Interviewer: The target is a Cyanovirin-N domain-containing protein from leotiomyceta: MHFATTLFAAVLALLPSVQAEIPSGNWMQLDCYVGYVYKDGQLLDTNHNLHYDWQLTAQACNNNYASSVAKYSIGRGRCIAYTSDGLNGADWWENCKKQAQNGWYDVDRITGDVVINGSPYKAYDAEGRGY
The starting design is an antibody Fv with a heavy chain (HC) and a light chain (LC), each numbered straight along its own sequence: VH: DVQLQESGPSLVKPSQTLSLTCSVTGDSVTSNLWSWIRKFPGNRLEYMGFVDPYGDTDYNPSLKSRISITRDTSKNQYYLDLNSVTTEDTATYYCANQAMDYWGQGTLVTVSA VL: DIVLTQSPATLSVTPGNSVSLSCRASQSVSNLLHWYQQKSHESPRLLIKYASTLHSGIPSRFSGSGSGTDFTLSINSVETEDFGMYFCQQLRSSPTTFGGGTKLEIK

The two are predicted to dock like this:
């Protein structure tokens, strides 16, 4: 008998309550997480749990820091600080939220270029994380 | 303690390539982001570009067709090549680290026929 | 490119008095602004990071304030070694750019 399958479902339903927390201090690597994602007013992503988005991360990084300060790394999937003290986590949190609310676009994985093809993606539940 | 020292010619003719060397001591050329900056007559500063710890570069768009920044990890040096110079490229050239708290002493390069 | 406008172009002061130097950005640079001093025949010297953080080894008579588009470098009780050029630099957008400078000179 596999009681575990039903119990896992109940346990998972009880576990996912995680409060967002602004990363205090400075961080050498940073990324963005989003909840529901919209395009042209249509809900594209029904996953209400916050999840990593690399294209939002790249645009939040490259739109808010000169490249000599920080740059998105495709290989690491994060905004990488060049500064020895890292980047401020509260500023990064705000960068992710503002970029998500204002909108972001697809990025060509090979060239790193932003591909503006129609309306941007938008999200209203977004956060930044530091590592 | 980190030290940077520029070296290269002080006089370059128009249409030639300006080539400078920055020698780094007290840090590894693979452990930091290393920049070139120039100061024109009249005190205008211009950021030219960098090479990062992985050998990747980024250049000021105003220069991108003419500029190359490279490095030699065995000599702990990095280099500036600026092609097709004109008299408007006459400036004092500096190398600096990422934080720009360590600068070379600067080298004046005059572009004149 | 983000244009940084420094004013005044020249500031004359008697040693012992205090001064403020202005840097205005053409668009918001958040707090991503540094200040440098450059004396004759010397390389630039980093004074202030991120609008208001005093760099290691810089005298406490220097301070920075502002965010967004308006920034101020203040020197409390100017000393004779403080005379020279002062530059601001924005690090918000590529390419990073510098202001045109303020010359601080003896009155």
């Amino acid at each position: 008998m596999h009681f575990a399958t039903t119990l896992f479902a109940a346990v998972l339903a009880l576990l996912p309550s995680v409060q967002a927390e602004i990363p205090s201090g400075n961080w050498m690597q940073l990324d963005c997480y989003v909840g529901y994602v919209y395009k042209d007013g249509q809900l594209l992503d029904t996953n209400h749990n916050l999840h990593y988005d690399w294209q939002l991360t790249a645009q939040a990084c490259n739109n808010n820091y000169a490249s000599s300060v920080a740059k998105y790394s495709i290989g690491r999937g994060r905004c990488i600080a060049y500064t020895s003290d890292g980047l401020n986590g509260a500023d990064w949190w705000e960068n992710c939220k503002k970029q998500a609310q204002n909108g972001w676009y697809d990025v060509d994985r090979i060239t790193g270029d932003v591909v503006i093809n129609g309306s941007p993606y938008k999200a209203y539940d977004a956060e930044g994380r530091g590592y | 303690d980190v030290q940077l020292q520029e070296s290269g010619p002080s006089l370059v003719k128009p249409s030639q390539t300006l080539s400078l060397t920055c020698s780094v001591t007290g840090d590894s050329v693979t452990s930091n982001l290393w920049s070139w900056i120039r100061k024109f007559p009249g005190n205008r500063l211009e950021y030219m570009g960098f090479v990062d710890p992985y050998g990747d570069t980024d250049y000021n768009p105003s220069l991108k067709s003419r500029i190359s920044i490279t490095r030699d990890t065995s000599k702990n040096q990095y280099y500036l090549d600026l092609n097709s110079v004109t008299t408007e490229d006459t400036a004092t050239y500096y190398c600096a680290n990422q934080a720009m708290d360590y600068w070379g002493q600067g080298t004046l390069v005059t572009v004149s026929a | 490119d983000i244009v940084l406008t420094q004013s005044p172009a020249t500031l004359s002061v008697t040693p012992g008095n205090s001064v403020s130097l202005s840097c205005r950005a053409s668009q918001s640079v958040s707090n991503l602004l540094h200040w440098y001093q450059q004396k004759s025949h010397e390389s630039p010297r980093l004074l202030i990071k991120y609008a208001s953080t005093l760099h290691s080894g810089i005298p406490s008579r220097f301070s920075g304030s502002g965010s967004g588009t308006d920034f101020t470098l203040s020197i409390n009780s100017v000393e004779t070694e403080d005379f020279g050029m002062y530059f601001c630099q924005q690090l918000r957008s590529s390419p990073t750019t510098f202001g045109g400078g303020t010359k601080l000179e003896i009155k």

Designer: The structures are computed, and so is the direction of every binding change; no measurement has confirmed either.

Interviewer: The first variant carries two mutations, LC Tyr50 to Arg and LC Ser94 to Thr. What do the old residues do?

Designer: LC Tyr50, in CDR-L2, only grazes the target's Thr83. LC Ser94, in CDR-L3, does more: its side chain hydrogen-bonds to the target's Ser67, at both the backbone and the side chain. With both mutations in place, predicted binding is strongly reduced, so the starting design remains the best design so far. The model can no longer place the complex with confidence, which leaves no new contacts to read. Threonine keeps serine's hydroxyl but adds bulk, and arginine brings a positive charge to CDR-L2. Either could be responsible, and this variant can't separate them.

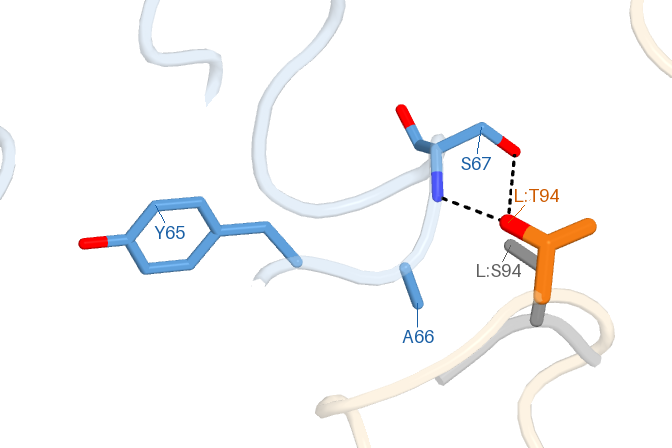
Close-up of LC Ser94 to Thr, with the old side chain in gray, the new one in orange and the target's Tyr65, Ala66 and Ser67 in blue. In every panel, a dashed line is a polar contact in that particular model; a bond that most other predictions lack is treated as absent in the text.

Interviewer: Next is a single mutation in CDR-L3, LC Ser93 to Arg. What is serine doing there?

Designer: Very little. LC Ser93 sits at the edge of the contact, just brushing the target's Ala66. The arginine variant is predicted to improve binding, and it becomes the best design so far. In the model, LC Arg93 hydrogen-bonds to the backbone of the target's Asn63 and lies against that residue. The likely reason is reach: a long, polar side chain can contact a neighbor that serine is too short to touch.

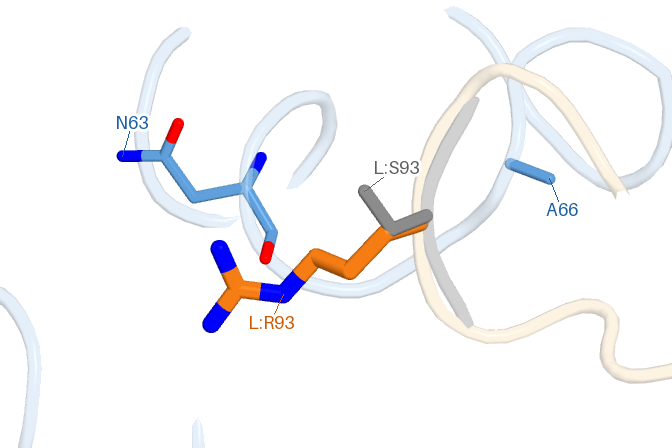
Close-up of LC Ser93 to Arg, with the target's Asn63 and Ala66.

Interviewer: With LC Arg93 kept, the next mutation moves to the heavy chain: HC Phe50 to Leu, in CDR-H2. What does the phenylalanine touch?

Designer: It packs against the target's Ser67, Ser68 and Tyr82. The leucine variant ranks far lower, and the design with LC Arg93 stays the best so far. No dependable arrangement of the two proteins comes out of the model, so leucine's own contacts are unknown. Leucine is still greasy, but it is smaller and has no aromatic ring, and the loss of that broad, flat surface probably matters here.

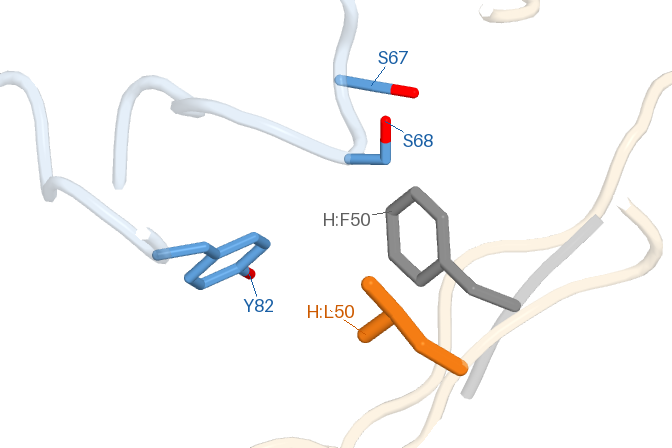
Close-up of HC Phe50 to Leu, with the target's Ser67, Ser68 and Tyr82.

Interviewer: Back to CDR-L3, and LC Thr96 to Ile. Is threonine an important contact?

Designer: Not by appearance. LC Thr96 makes only slight contact with the target's Ala66 and Ser68. Yet isoleucine is expected to hurt binding badly, and the mutation is dropped. The model gives no trustworthy placement for this variant. Isoleucine is bulkier than threonine and lacks its hydroxyl, but such light contacts don't explain so large a drop. The safest reading is that a position can be sensitive without touching the target much.

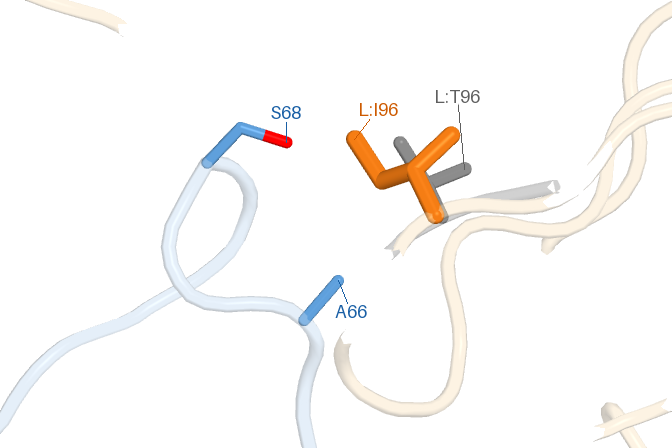
Close-up of LC Thr96 to Ile, with the target's Ala66 and Ser68.

Interviewer: The next variant has two mutations in CDR-H2, HC Asp52 to Val and HC Asp56 to Thr. What do the two aspartates contribute?

Designer: HC Asp52 hydrogen-bonds to the target's Tyr82 and also packs against it. HC Asp56 merely comes near the target's Lys71. Replacing both leaves a variant expected to be a much weaker binder, so both aspartates stay. Again, the model settles on no reliable complex. Valine's side chain can't form a hydrogen bond, so losing the link to Tyr82 is a plausible cause. Still, the mutations came together, and the share due to HC Asp56 is unknown.

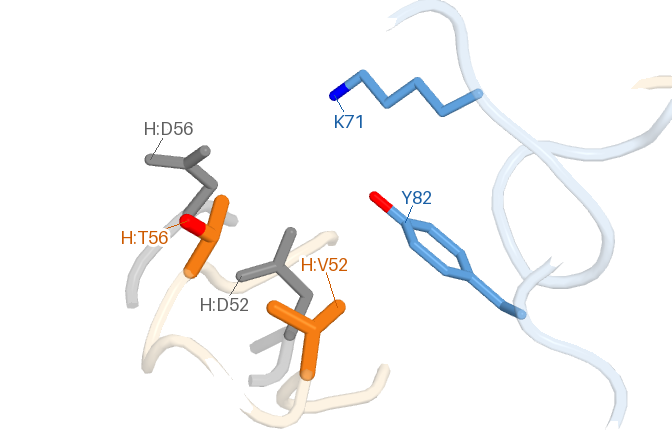
Close-up of HC Asp52 to Val and HC Asp56 to Thr, with the target's Lys71 and Tyr82.

Interviewer: LC Ser94 comes up again, this time alone, as Ser94 to Tyr. Is it still making the same contacts?

Designer: Yes, it still hydrogen-bonds to the target's Ser67 through both backbone and side chain. Tyrosine also carries a hydroxyl, but on a much larger side chain. Predicted binding falls sharply, and serine is retained. The variant's position on the target can't be modelled with confidence. Because this mutation stands alone, the drop belongs to it, and size is the likely problem: a hydroxyl by itself doesn't seem to be enough.

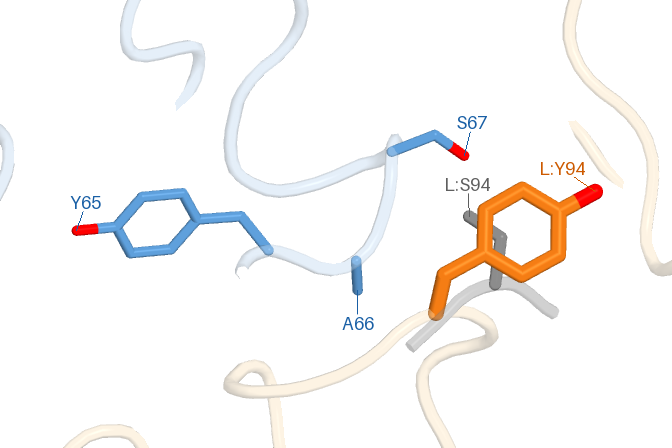
Close-up of LC Ser94 to Tyr, with the target's Tyr65, Ala66 and Ser67.

Interviewer: Now a pair in the light chain: LC Leu32 to Phe in CDR-L1 and LC Tyr50 to Trp in CDR-L2. What is there before the change?

Designer: LC Leu32 packs against the target's Tyr65, while LC Tyr50 has only its faint contact with Thr83. Together the two mutations are predicted to improve binding, and this variant takes over as the best design so far. LC Phe32 still packs on Tyr65, and LC Trp50 now packs on both Val69 and Thr83. The heavy chain gains contacts too, although it is unchanged: the backbone of HC Thr57 hydrogen-bonds to the target's Lys71, and HC Asp58 forms a salt bridge with that same lysine. Larger aromatic side chains probably cover more of the target here, but the pair was tried only together, so neither gets the credit alone.

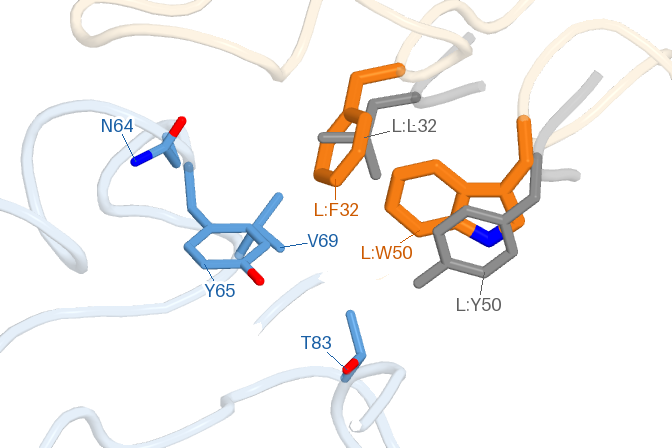
Close-up of LC Leu32 to Phe and LC Tyr50 to Trp, with the target's Asn64, Tyr65, Val69 and Thr83.

Interviewer: On that design, the next mutation is HC Asp58 to Gln, in CDR-H2. What does it put at stake?

Designer: HC Asp58 hydrogen-bonds to the target's Ser67 and holds the salt bridge with Lys71. Glutamine is polar but uncharged, and one carbon longer. The variant ranks lower, so aspartate stays. HC Gln58 keeps a hydrogen bond to Ser67 and packs on it, but the salt bridge is gone, as is the backbone hydrogen bond from HC Thr57 to Lys71. Losing the negative charge opposite a lysine is a likely part of the cost.

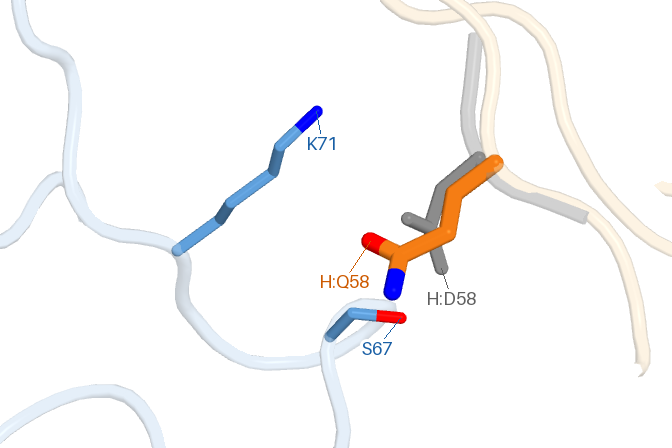
Close-up of HC Asp58 to Gln, with the target's Ser67 and Lys71.

Interviewer: Then the new phenylalanine in CDR-L1 is itself changed: LC Phe32 to Gly. What would glycine remove?

Designer: The whole side chain, and with it the packing against the target's Tyr65. This mutation is predicted to impair binding severely, and LC Phe32 is kept. The model finds no convincing pose for the variant. The simplest inference is that Tyr65 needs a side chain to pack against, and glycine has none to offer.

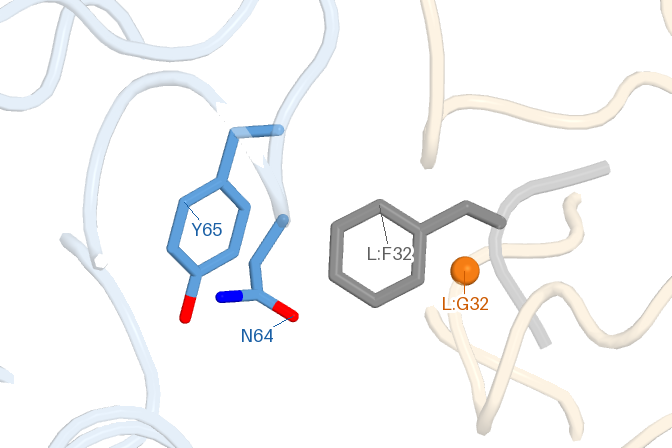
Close-up of LC Phe32 to Gly, with the target's Asn64 and Tyr65.

Interviewer: HC Leu33 to Ile, in CDR-H1, looks like a gentle swap. What does the leucine touch?

Designer: It packs on the target's Ser68 and Tyr82. The two side chains have the same number of atoms and are equally greasy; only the branching differs. Even so, predicted binding is greatly reduced, and leucine remains. The variant can't be placed on the target with confidence. Shape is the only obvious difference, so the position may be particular about it, but the contacts don't show why the effect is so large.

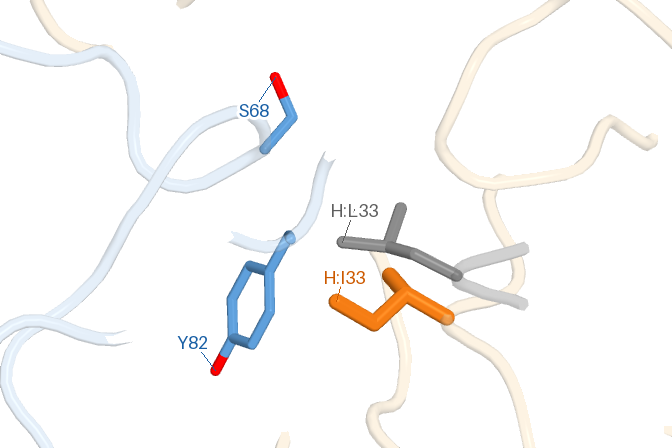
Close-up of HC Leu33 to Ile, with the target's Ser68 and Tyr82.

Interviewer: Another light-chain pair follows: LC Phe32 to Tyr in CDR-L1 and LC Leu91 to Met in CDR-L3. What are their roles?

Designer: LC Phe32 packs on the target's Tyr65. LC Leu91 packs on Val69, and its backbone hydrogen-bonds to the backbone of Ala66. The double variant is expected to be a weaker binder, though the drop is not among the large ones, and neither mutation is carried forward. Both new residues keep the contacts of the old ones. What disappears lies elsewhere: the backbone hydrogen bond from HC Thr57 to Lys71. That may contribute, but the contacts don't say which mutation is to blame.

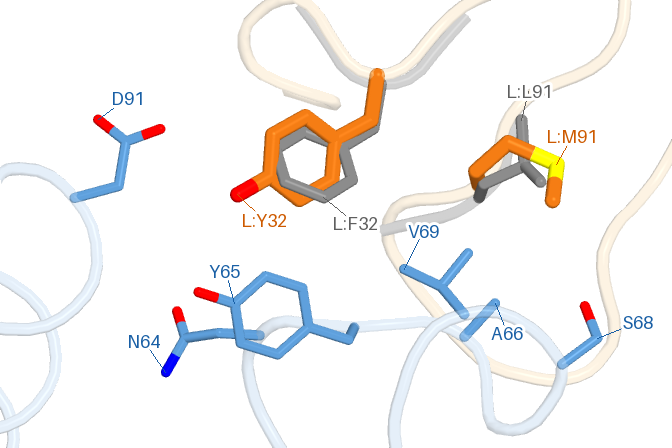
Close-up of LC Leu91 to Met and LC Phe32 to Tyr, with the target's Tyr65, Ala66 and Val69.

Interviewer: HC Asp58 is changed again, now to Glu. Doesn't that keep the charge?

Designer: It does, and it adds one carbon of length. The aspartate's contacts are as before, a hydrogen bond to Ser67 and a salt bridge with Lys71. Glutamate ranks lower, and aspartate stays in the best design so far. HC Glu58 keeps both of those contacts and also packs on Ser67, so the contact pattern doesn't account for the result. Since glutamine and glutamate are both longer than aspartate, the extra length may be what suits this spot poorly.

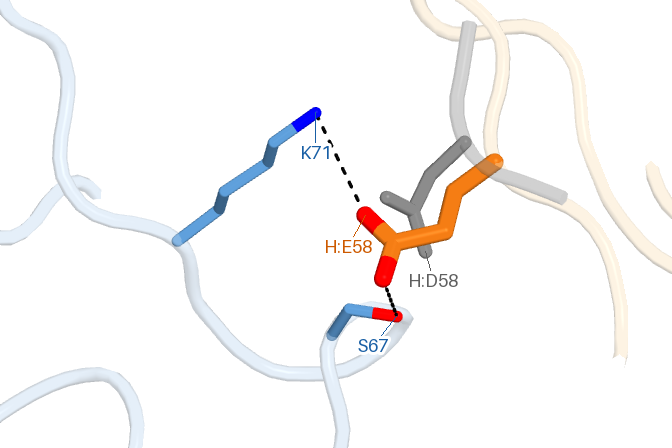
Close-up of HC Asp58 to Glu, with the target's Ser67 and Lys71.

Interviewer: Next, HC Asp58 to Gly is combined with LC Trp50 to Val. What could each one cost?

Designer: Glycine gives up the side chain that bonds to Ser67 and Lys71. Valine replaces a large aromatic that packs on Val69 and Thr83 with a much smaller side chain. The combination is expected to hurt binding badly, and both original residues are retained. No pose of this variant can be trusted. Lost charge and lost bulk are both reasonable suspects, and the pairing keeps them from being told apart.

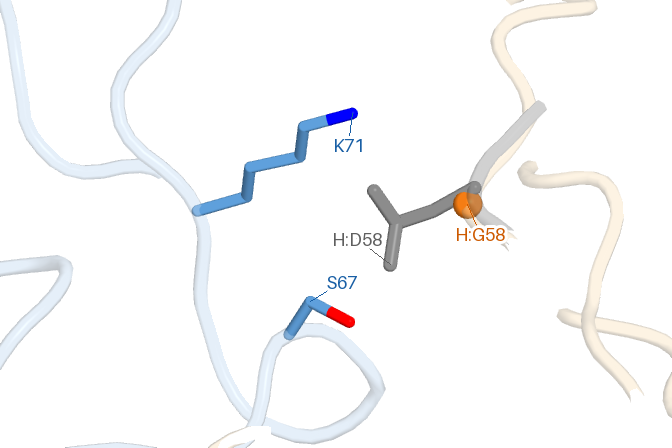
Close-up of HC Asp58 to Gly, with the variant laid onto the earlier design's pose and the target's Ser67 and Lys71 shown.

Interviewer: Two heavy-chain positions return together: HC Leu33 to Thr and HC Phe50 to Leu. Do they share a surface?

Designer: They do. Both pack on the target's Ser68 and Tyr82, and HC Phe50 also covers Ser67. This variant ranks far lower, and the best design so far is unchanged. Its complex isn't modelled reliably. Both replacements are smaller, and threonine is more polar as well, so a weakened greasy patch is the likely cause. HC Phe50 to Leu was already harmful alone in the earlier background, so the part played by threonine stays open.

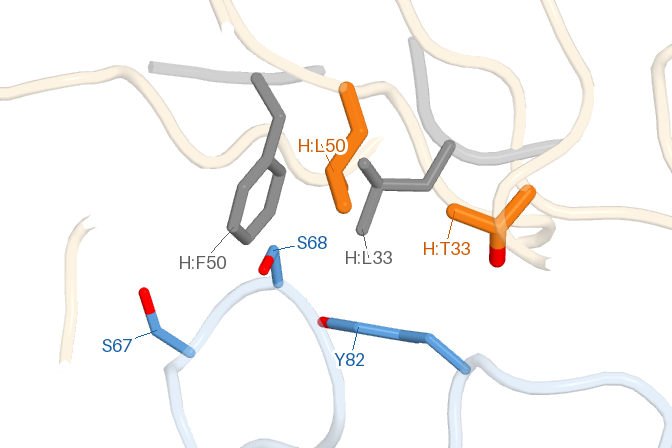
Close-up of HC Phe50 to Leu and HC Leu33 to Thr, with the target's Ser67, Ser68 and Tyr82.

Interviewer: Then HC Tyr54 to Asp, in CDR-H2. What does tyrosine do, and what might aspartate offer?

Designer: HC Tyr54 hydrogen-bonds to the target's Arg76 and packs on it. Aspartate offers a negative charge to that positive residue. Predicted binding is nevertheless reduced, and tyrosine stays. HC Asp54 does form a salt bridge with Arg76, but the packing is gone. So are the contact of HC Pro53 with Tyr82 and the links from HC Thr57 and HC Asp58 to Lys71. The new charge pair apparently doesn't make up for those losses.

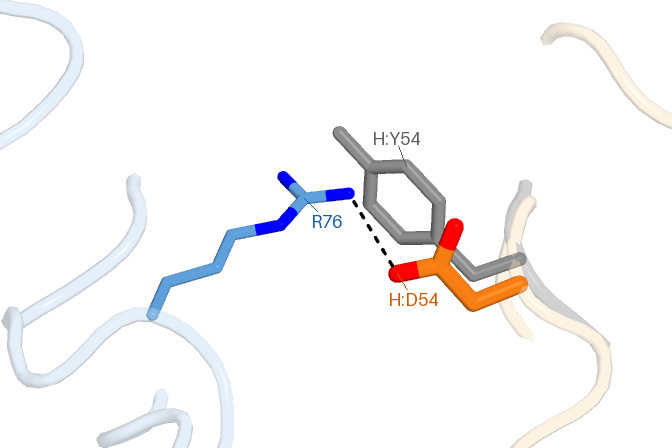
Close-up of HC Tyr54 to Asp, with the target's Arg76.

Interviewer: Which design finishes as the overall best?

Designer: The one carrying LC Leu32 to Phe, LC Tyr50 to Trp and LC Ser93 to Arg, with the heavy chain as it began. It is predicted to bind much better than the starting design, though its modelled interface earns only moderate confidence: VH: DVQLQESGPSLVKPSQTLSLTCSVTGDSVTSNLWSWIRKFPGNRLEYMGFVDPYGDTDYNPSLKSRISITRDTSKNQYYLDLNSVTTEDTATYYCANQAMDYWGQGTLVTVSA VL: DIVLTQSPATLSVTPGNSVSLSCRASQSVSNFLHWYQQKSHESPRLLIKWASTLHSGIPSRFSGSGSGTDFTLSINSVETEDFGMYFCQQLRRSPTTFGGGTKLEIK

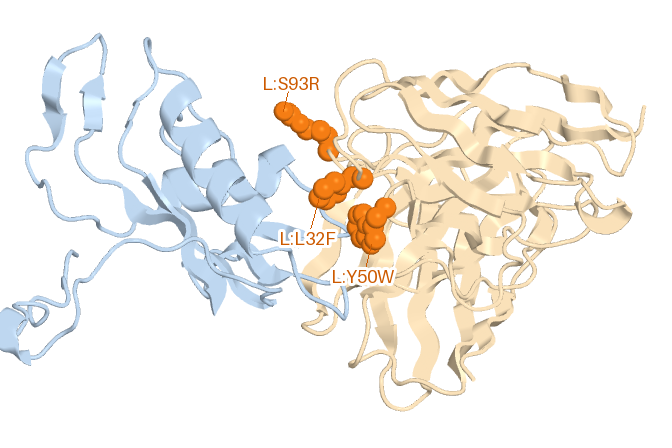
The whole final complex, with the target in pale blue, the binder in pale orange and the side chains that differ from the start as orange spheres.

Interviewer: What does this target want from a binder?

Designer: In the heavy chain, the predictions favor a greasy patch over Ser68 and Tyr82, made by HC Leu33 and HC Phe50. Leucine to isoleucine and phenylalanine to leucine each do great predicted harm alone, so similar greasiness is not enough. Beside that patch, HC Asp58 suits Ser67 and Lys71: it is short and negatively charged, and neither an uncharged nor a longer replacement matches it. HC Tyr54 is favored over a bare charge at Arg76. HC Asp52 probably matters for its hydrogen bond to Tyr82, though it was tested only alongside HC Asp56.

In the light chain, the predictions favor a small serine at position 94, next to Ser67, and a long, polar arginine at 93, reaching Asn63. An aromatic at 32 suits Tyr65, and removing its side chain is costly. Tryptophan at 50 looks useful against Val69 and Thr83, but every mutation there came with another, so that lesson is less certain.

What to avoid is bulk at LC Ser94, shrinking the side chains that pack, and trading packing for charge at HC Tyr54. LC Thr96 is also best left alone, even though its contacts don't show why.